Researcher: The target is a bacterial toxin of the BrnT family. What kind of site does it offer a nanobody?

Modeller: The site spans helices, strands and loops, and is rich in lysine and arginine, with some acidic and hydrophobic side chains among them. All structures and outcomes here are computer predictions, not measurements.

Researcher: The target sequence is: MNFEWNELKDQRNYKKHGIFFAEAATALFDPHAIQIPDHDSDSSEERFIALGYSIKSRLLIVVYTIRTYVGKEEVYRIISARKATKTEQKQYEK

The starting nanobody is: QVQLQESGGGLVQAGGSLRLSCAVSGSISSIDDIDWYRQAPGKQRELVASLFRFGYTKYADSVKGRFTITRDNAKNTVYLQMNSLKPEDTAVYYCHADVVSGGPDGELEEYWGQGTQVTVSS

Predicted structure:
Amino acid sequence: MNFEWNELKDQRNYKKHGIFFAEAATALFDPHAIQIPDHDSDSSEERFIALGYSIKSRLLIVVYTIRTYVGKEEVYRIISARKATKTEQKQYEK
Amino acid sequence: QVQLQESGGGLVQAGGSLRLSCAVSGSISSIDDIDWYRQAPGKQRELVASLFRFGYTKYADSVKGRFTITRDNAKNTVYLQMNSLKPEDTAVYYCHADVVSGGPDGELEEYWGQGTQVTVSS
Repeated sequence: MNFEWNELKDQRNYKKHGIFFAEAATALFDPHAIQIPDHDSDSSEERFIALGYSIKSRLLIVVYTIRTYVGKEEVYRIISARKATKTEQKQYEK
Repeated sequence: QVQLQESGGGLVQAGGSLRLSCAVSGSISSIDDIDWYRQAPGKQRELVASLFRFGYTKYADSVKGRFTITRDNAKNTVYLQMNSLKPEDTAVYYCHADVVSGGPDGELEEYWGQGTQVTVSS
């Protein structure tokens, strides 16, 4: 998987949620990660939400998009991330 | 293009309540967080509350238990209910959103409302 993100958004996400996007990206490698539908979005660019454990053993909600550049593999663009709530942890553990 | 419009500020006595509104218009599909910031005279702007998808909320320690952020999806409006107001809550309150644009380059854009004054008298 190839990842990208906006560096300013990464810094803001850390200030708000305590999560750097480099850690958030690792949660997408969780083989048990759950994809959650994003019904709040009507964007022309489809967004995805993953619930998965990061390399730091934190269960995260990660919002991302998938982009394809000419002649390149898909790139996962990290948009935002936060720690999962207790309710979301139960959803992961089902 | 996103526009944020605050309302609901005013003068209130200590111990009172106000509800601020942030009406969101334009292309809102890429908004992840909607935040309230405040700036008191002579101080830096500080984050007060944040609302993330699926009802996740976060609050500054100074307002926890007194302020509540909520969303009305039908009206595209975010509210800040402020209870048990104190003189130190006096500030201009700003609605804020970050948007990753849906264009081919997907740039991050930042939007601020004009601000609404909240004044809490002792």

Numbering runs sequentially along each chain, with no antibody scheme.

The first variant is D32E+Y56F+V100T. In the binder, Asp32 of CDR1 forms a salt bridge with the target's Arg47, Tyr56 of CDR2 rests against its His17, Arg82 and Thr85, and Val100 of CDR3 meets its Ile79. Is this a better binder than the start?

Modeller: No, it is predicted to be far poorer, with no reliable pose. A longer acid, a lost hydroxyl or a polar group beside the target's Ile79 could each be responsible. The starting design stays.

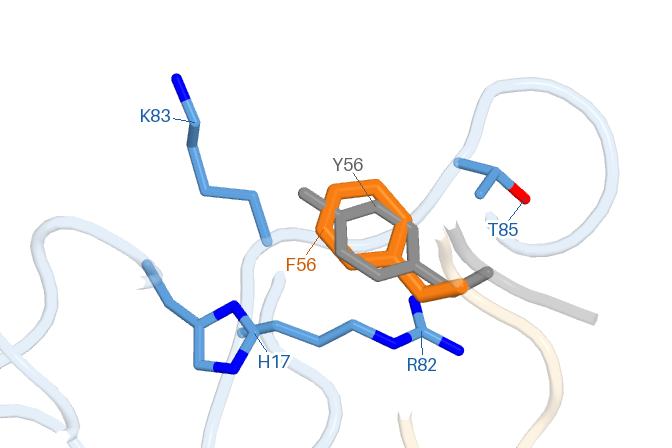
Y56F near the target's His17, Arg82 and Thr85, with the old side chain gray, the new one orange and target residues blue. Each close-up shows one of several predicted models, with close polar atoms joined by dashes; the discussion ignores those that don't recur across predictions.

Researcher: In CDR3, Gly102 grazes the target's Ser44, and Glu109 has no lasting partner. Could G102R+E109D boost binding?

Modeller: No, predicted binding stays about level, so neither edit is kept. Arg102 lies against the target's Glu45 and forms a salt bridge with it, while Asp109 just brushes its Arg12. The binder's Asp98 loses its bridge to the target's Lys9, which may offset the gain.

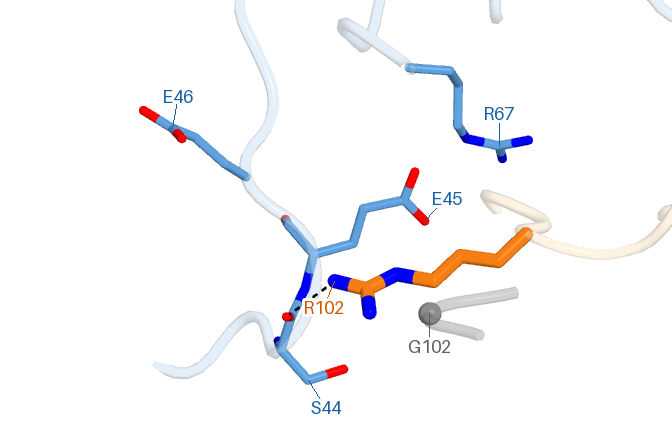
G102R beside the target's Ser44, Glu45 and Arg67.

Researcher: Take S29N+H96Q+D105E. The old contacts are all faint: Ser29 in CDR1 with the target's Ser41 and Asp42, and in CDR3, His96 with its Arg12 and Lys16 and Asp105 with its Arg67. What happens to binding?

Modeller: Predicted binding decreases, and the variant has no dependable placement. Such light contacts do not explain the loss.

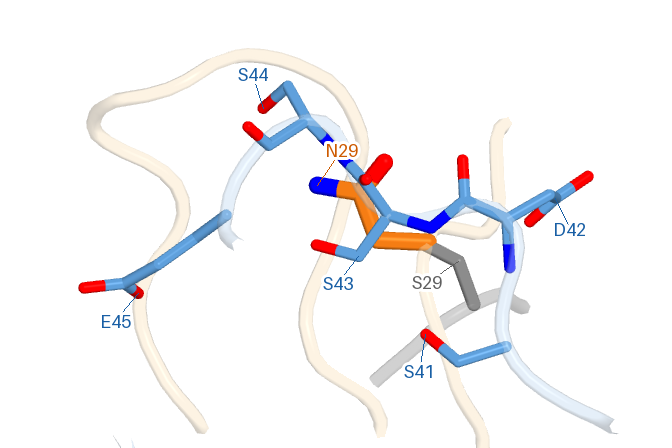
S29N by the target's loop from Ser41 to Glu45.

Researcher: What happens to affinity with S29Q+D32Y? Ser29 skims the target's Ser41 and Asp42, and Asp32 pairs with its Arg47.

Modeller: Predicted affinity falls sharply, and the pose becomes uncertain. Tyrosine adds bulk and removes the charge facing the target's Arg47, a likely cause, though Gln29 may contribute.

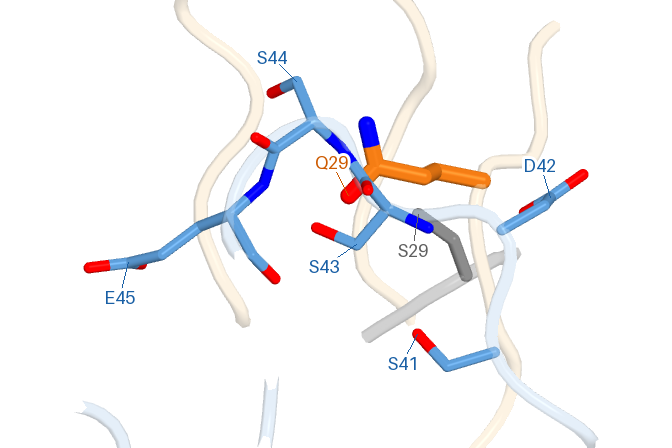
S29Q near the target's Ser41, Asp42 and Ser43.

Researcher: Asp33 in CDR1 pairs with the target's Lys16, Phe54 in CDR2 sits on its Ile36 and Ile49, and Val100 touches its Ile79. Does D33Q+F54D+V100M leave binding intact?

Modeller: No, it is predicted to impair binding severely, leaving no trustworthy pose. Neutralizing a lysine's partner and putting a carboxylate against isoleucines both look costly.

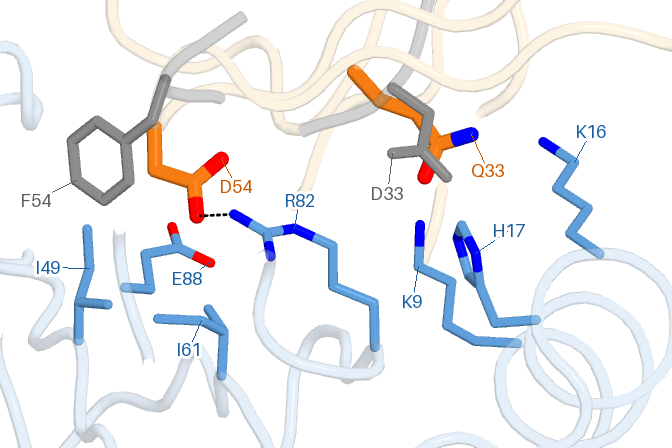
F54D and D33Q with the target's Lys9, Lys16, Ile49 and Arg82.

Researcher: In CDR3, Asp98 forms salt bridges with the target's Lys9 and Arg12, and Gly106 makes a backbone hydrogen bond to its Arg77. Is D98L+G106W a better binder than the best design so far?

Modeller: No, it is much poorer in the prediction, without a settled pose. Leucine cannot balance those positive charges, and tryptophan may crowd the loop.

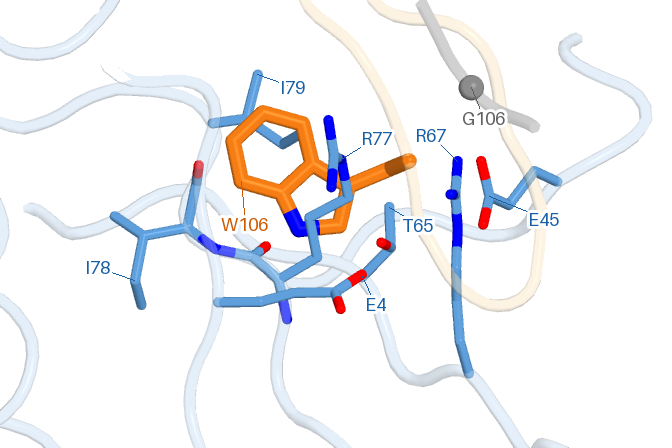
G106W near the target's Glu4, Arg67, Arg77 and Ile79.

Researcher: Could D98G+D105G+L108N strengthen binding? Asp98 pairs with the target's Lys9 and Arg12, Asp105 grazes its Arg67, and Leu108, also in CDR3, nestles against its Asn6, Leu8 and Lys9.

Modeller: No, predicted binding drops steeply, and no clear arrangement emerges. The variant gives up negative charge and hydrophobic packing, and the added glycines may loosen CDR3.

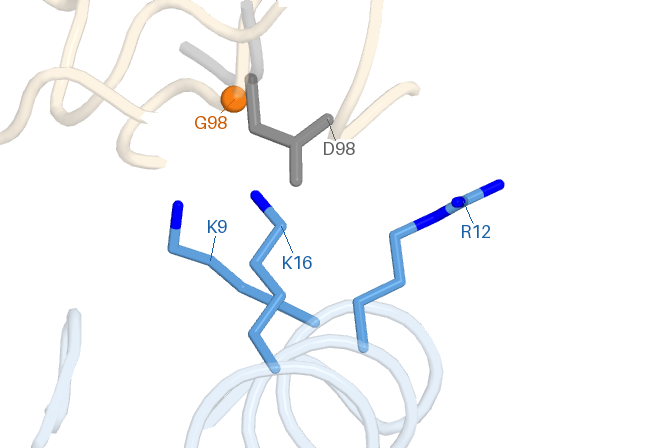
D98G facing the target's Lys9, Arg12 and Lys16.

Researcher: Phe52 in CDR2 has no steady partner, Tyr56 lies on the target's His17, Arg82 and Thr85, and Ser101 in CDR3 brushes its Glu45. What does F52Y+Y56F+S101G do to binding?

Modeller: Predicted binding decreases greatly, with no reliable pose. Y56F also appears in the first variant, so the Tyr56 hydroxyl may matter, but that edit never comes alone. The starting design remains the best so far.

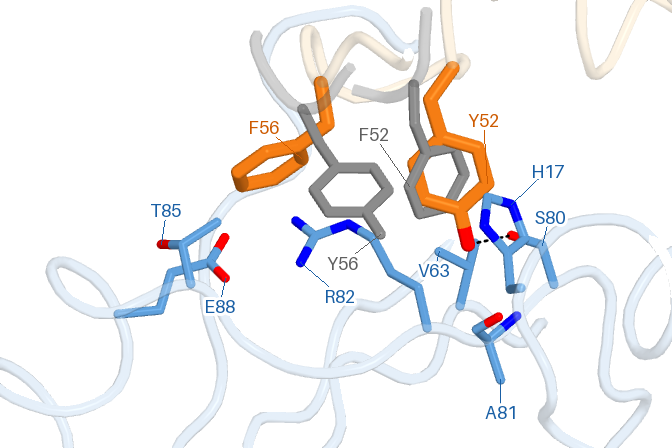
F52Y and Y56F around the target's His17, Arg82 and Thr85.

Researcher: What happens to affinity with F52Y+V99R+G106P? Neither Phe52 nor CDR3's Val99 has a lasting contact, and Gly106 hydrogen-bonds through the backbone to the target's Arg77.

Modeller: Predicted affinity rises a great deal, making this the best design so far, with all three edits carried forward. Tyr52 leans on the target's His17 and hydrogen-bonds to it, and Arg99 forms a salt bridge with its Glu45. Pro106 fits against the target's Glu4, Trp5 and Arg77, with a backbone hydrogen bond to its Asn6.

Elsewhere, the binder's Asp32 gains contact with the target's Ile79, Asp33 pairs with its Lys9, and framework Leu47 meets its Lys16. The binder's Ser30 loses a backbone bond to the target's Arg47, and Glu110 loses its packing on the target's Arg12. Idle positions finding partners probably help, and proline may stiffen the loop, but no single edit can take the credit.

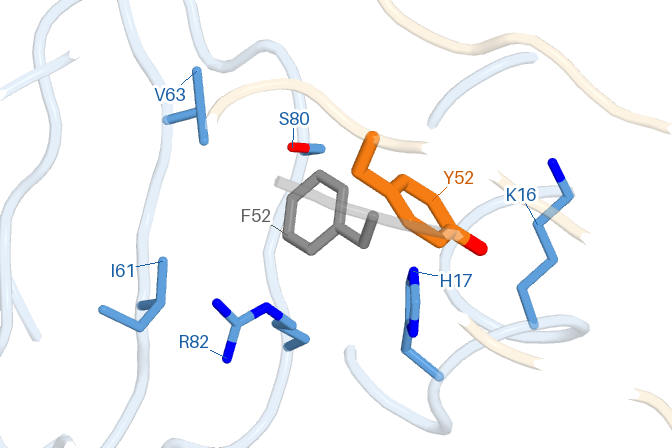
F52Y beside the target's Lys16, His17 and Arg82.

Researcher: In that design, Asp35 of CDR1 pairs with the target's Lys16, while Gly102 and Gly103 make backbone hydrogen bonds to its Arg67 and Arg77, respectively. Does D35H+G102R+G103F leave binding intact?

Modeller: No, predicted binding is badly impaired and the pose is unresolved. G102R appears tolerated earlier, although in a different CDR3, so suspicion falls more on the lost Asp35 charge or the bulk at 103.

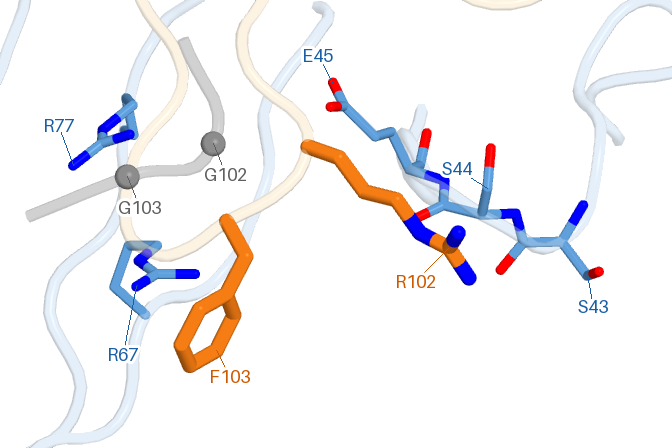
G102R and G103F near the target's Glu45, Arg67 and Arg77.

Researcher: Arg53 in CDR2 pairs with the target's Asp38 but also lies against its like-charged Arg47. Phe54 touches the target's Ile49 and makes a backbone hydrogen bond to its Asp40. Is R53I+F54M the better binder?

Modeller: No, it is predicted to be far poorer. Ile53 contacts the target's Ile49 and Val63, with a backbone bond to its Arg82, and Met54 rests on its Ile36 and Ile49. The binder's Asp32 gains a bridge to the target's Lys9. However, the binder's bonds to the target's Asp38, His17 and Glu45 disappear, as does Val100's backbone bond to the target's Arg47. The new packing seems a poor trade for that polar network.

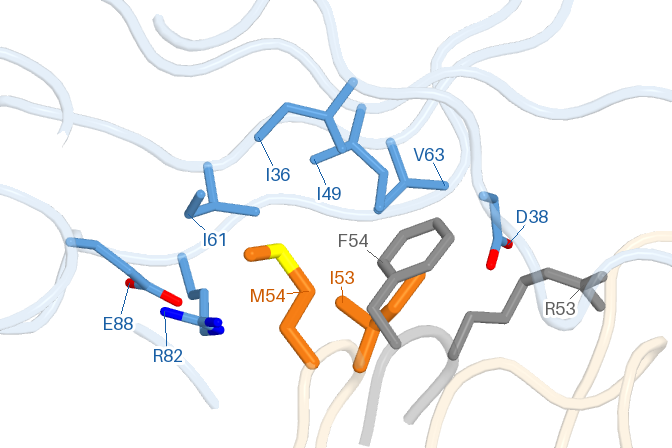
F54M and R53I among the target's Ile36, Asp38, Ile49 and Val63.

Researcher: Could F54H+D98R+P106S boost binding? Phe54 contacts the target's Ile49 and Asp40, Asp98 pairs with its Lys9 and Arg12, and Pro106 sits by its Glu4, Trp5, Asn6 and Arg77.

Modeller: No, binding is expected to weaken greatly, with no credible pose. Arg98 would face positive charges, and the other edits replace packing side chains with more polar ones.

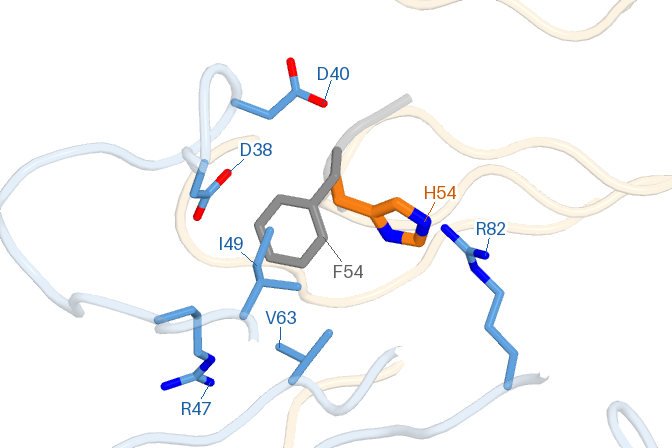
F54H near the target's Asp38, Asp40 and Ile49.

Researcher: Gly102 has its backbone bond to the target's Arg67, and Asp105 only grazes the target's Arg77. What happens to binding with G102D+D105E?

Modeller: Predicted binding increases, so both edits join the best design so far. Asp102 keeps the backbone bond and adds a salt bridge with the target's Arg47, despite the like charge of its Glu45 nearby. Glu105 still only skims the target's Arg77, and the binder's Phe54 loses its bond to the target's Asp40. The new bridge is the likeliest benefit, though it is not isolated. Position 102 seems able to reach either charge, with aspartate finding the target's Arg47 and arginine its Glu45.

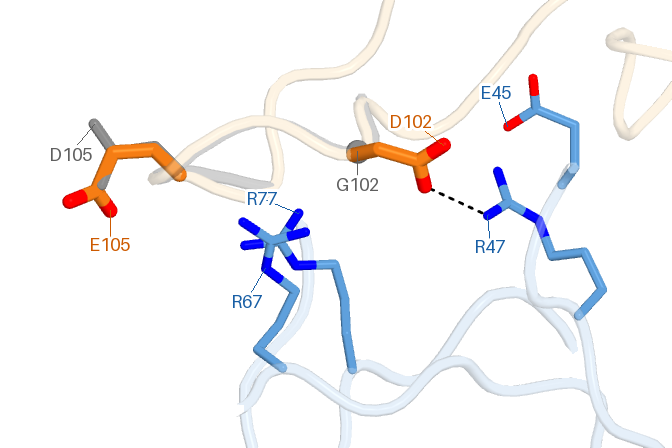
G102D and D105E with the target's Glu45, Arg47, Arg67 and Arg77.

Researcher: Asp35 pairs with the target's Lys16. Arg53 pairs with its Asp38, hydrogen-bonds to its Ser41 and lies against its Arg47. How does affinity respond to D35Q+R53Q?

Modeller: Predicted affinity falls a long way, and the placement is unreliable. Glutamine can hydrogen-bond but cannot form a salt bridge, which probably outweighs any relief of repulsion near the target's Arg47.

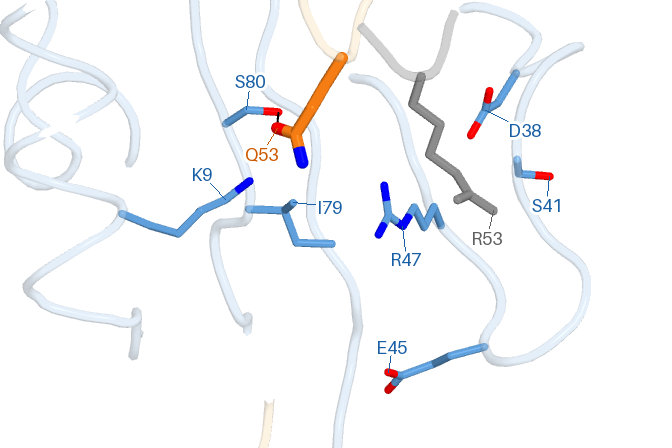
R53Q near the target's Asp38, Ser41 and Arg47.

Researcher: Does F54N+L108S leave binding intact? Phe54 rests on the target's Ile49, and Leu108 on its Asn6, Leu8 and Lys9.

Modeller: No, the predicted damage is large, with no convincing pose. Smaller polar side chains would probably leave those hydrophobic surfaces poorly covered.

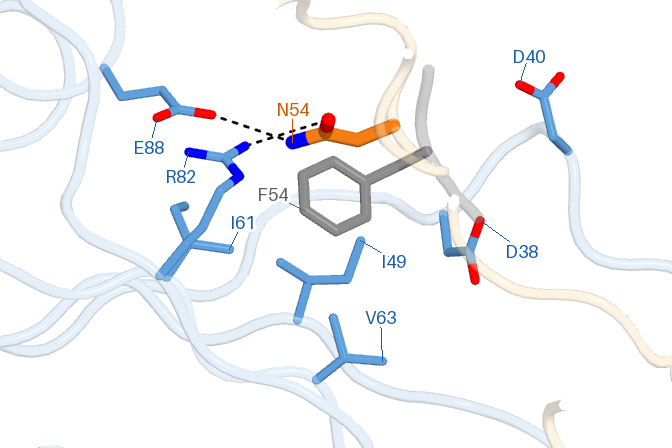
F54N beside the target's Ile49, Ile61 and Val63.

Researcher: Asp35 pairs with the target's Lys16, and Pro104 in CDR3 makes a backbone hydrogen bond to its Arg77. Is D35E+P104R a better binder?

Modeller: No, it is predicted to be much poorer, and its pose is uncertain. Glutamate keeps the charge but may reach too far, while Arg104 removes a backbone constraint and brings positive charge near the target's arginines.

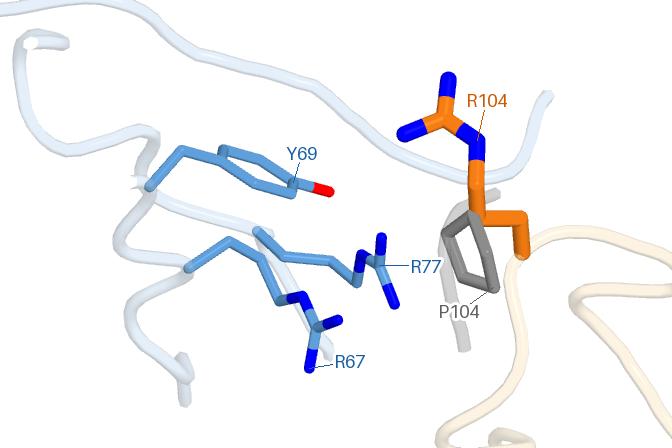
P104R by the target's Arg67, Tyr69 and Arg77.

Researcher: Could D32E+Y52S+R53Q improve binding? Asp32 contacts the target's Arg47 and Ile79, Tyr52 its Lys16 and His17, and Arg53 its Asp38, Ser41 and Arg47.

Modeller: No, a large reduction is predicted, with no firm pose. Serine is probably too short to replace the tyrosine, glutamine forfeits the bridge to the target's Asp38, and the longer acid may fit poorly.

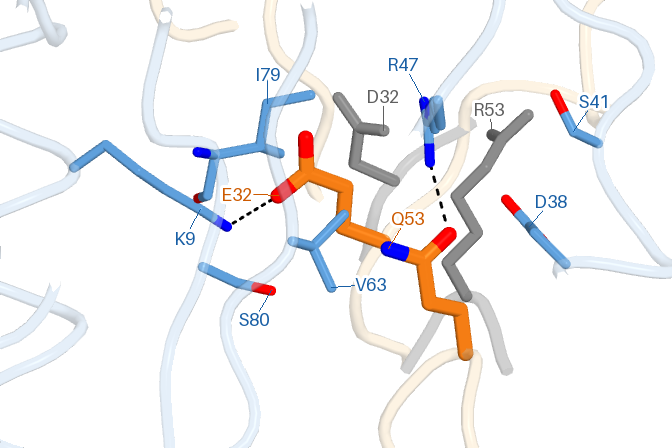
R53Q and D32E around the target's Asp38, Ser41, Arg47 and Ile79.

Researcher: Asp33 pairs with the target's Lys9 and Lys16, Ser101 makes a backbone bond to its Arg77, and Leu108 lies on its Asn6, Leu8 and Lys9. What happens to binding with D33E+S101E+L108S?

Modeller: Predicted binding decreases sharply, without a dependable pose. Losing the leucine's packing is a plausible cause, though either glutamate may also misfit.

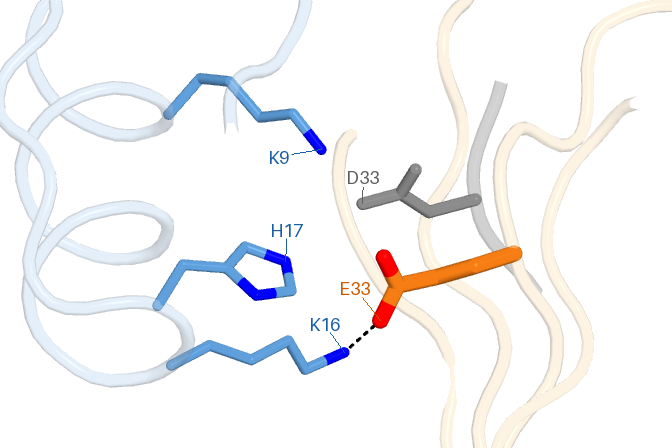
D33E near the target's Lys9, Lys16 and His17.

Researcher: Which design is best overall?

Modeller: The one carrying F52Y+V99R+G102D+D105E+G106P. It is predicted to bind far better than the start, and its interface is modelled with confidence.

Its sequence is: QVQLQESGGGLVQAGGSLRLSCAVSGSISSIDDIDWYRQAPGKQRELVASLYRFGYTKYADSVKGRFTITRDNAKNTVYLQMNSLKPEDTAVYYCHADRVSDGPEPELEEYWGQGTQVTVSS

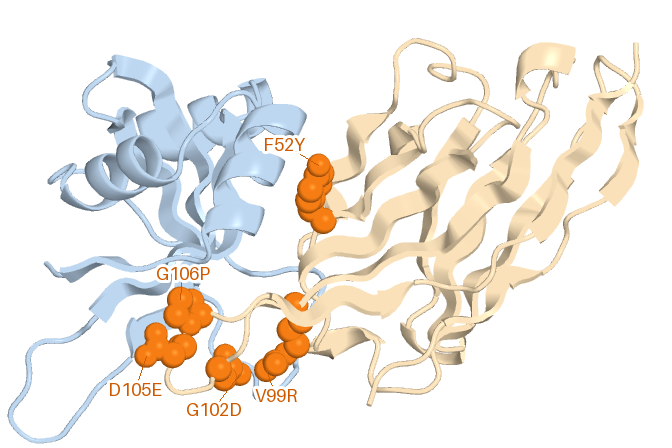
The final complex, with the target pale blue, the binder pale orange and the side chains that differ from the start as orange spheres.

Researcher: What does this target want from a binder?

Modeller: The predictions favor acids facing its basic residues: binder aspartates at 32 and 102 for the target's Arg47, at 33 for its Lys9 and Lys16, at 35 for its Lys16, and at 98 for its Lys9 and Arg12, with Glu110 also serving that arginine. Binder arginines at 53 and 99 suit the target's Asp38 and Glu45.

They also favor binder tyrosines at 52 and 56 around the target's His17, and hydrophobic side chains at 54, 100 and 108 for its Ile49, Ile79 and Leu8. CDR3 does best with proline at 106 beside the target's Trp5, and with Ser101, Gly103 and Pro104 retained for backbone bonds to its Arg77.

Because the edits come in groups, lessons about single positions are inferences. With that caution, the predictions argue against removing or reversing the paired charges, lengthening the CDR1 aspartates, making the hydrophobic contacts polar, or placing bulky aromatics at 103 and 106.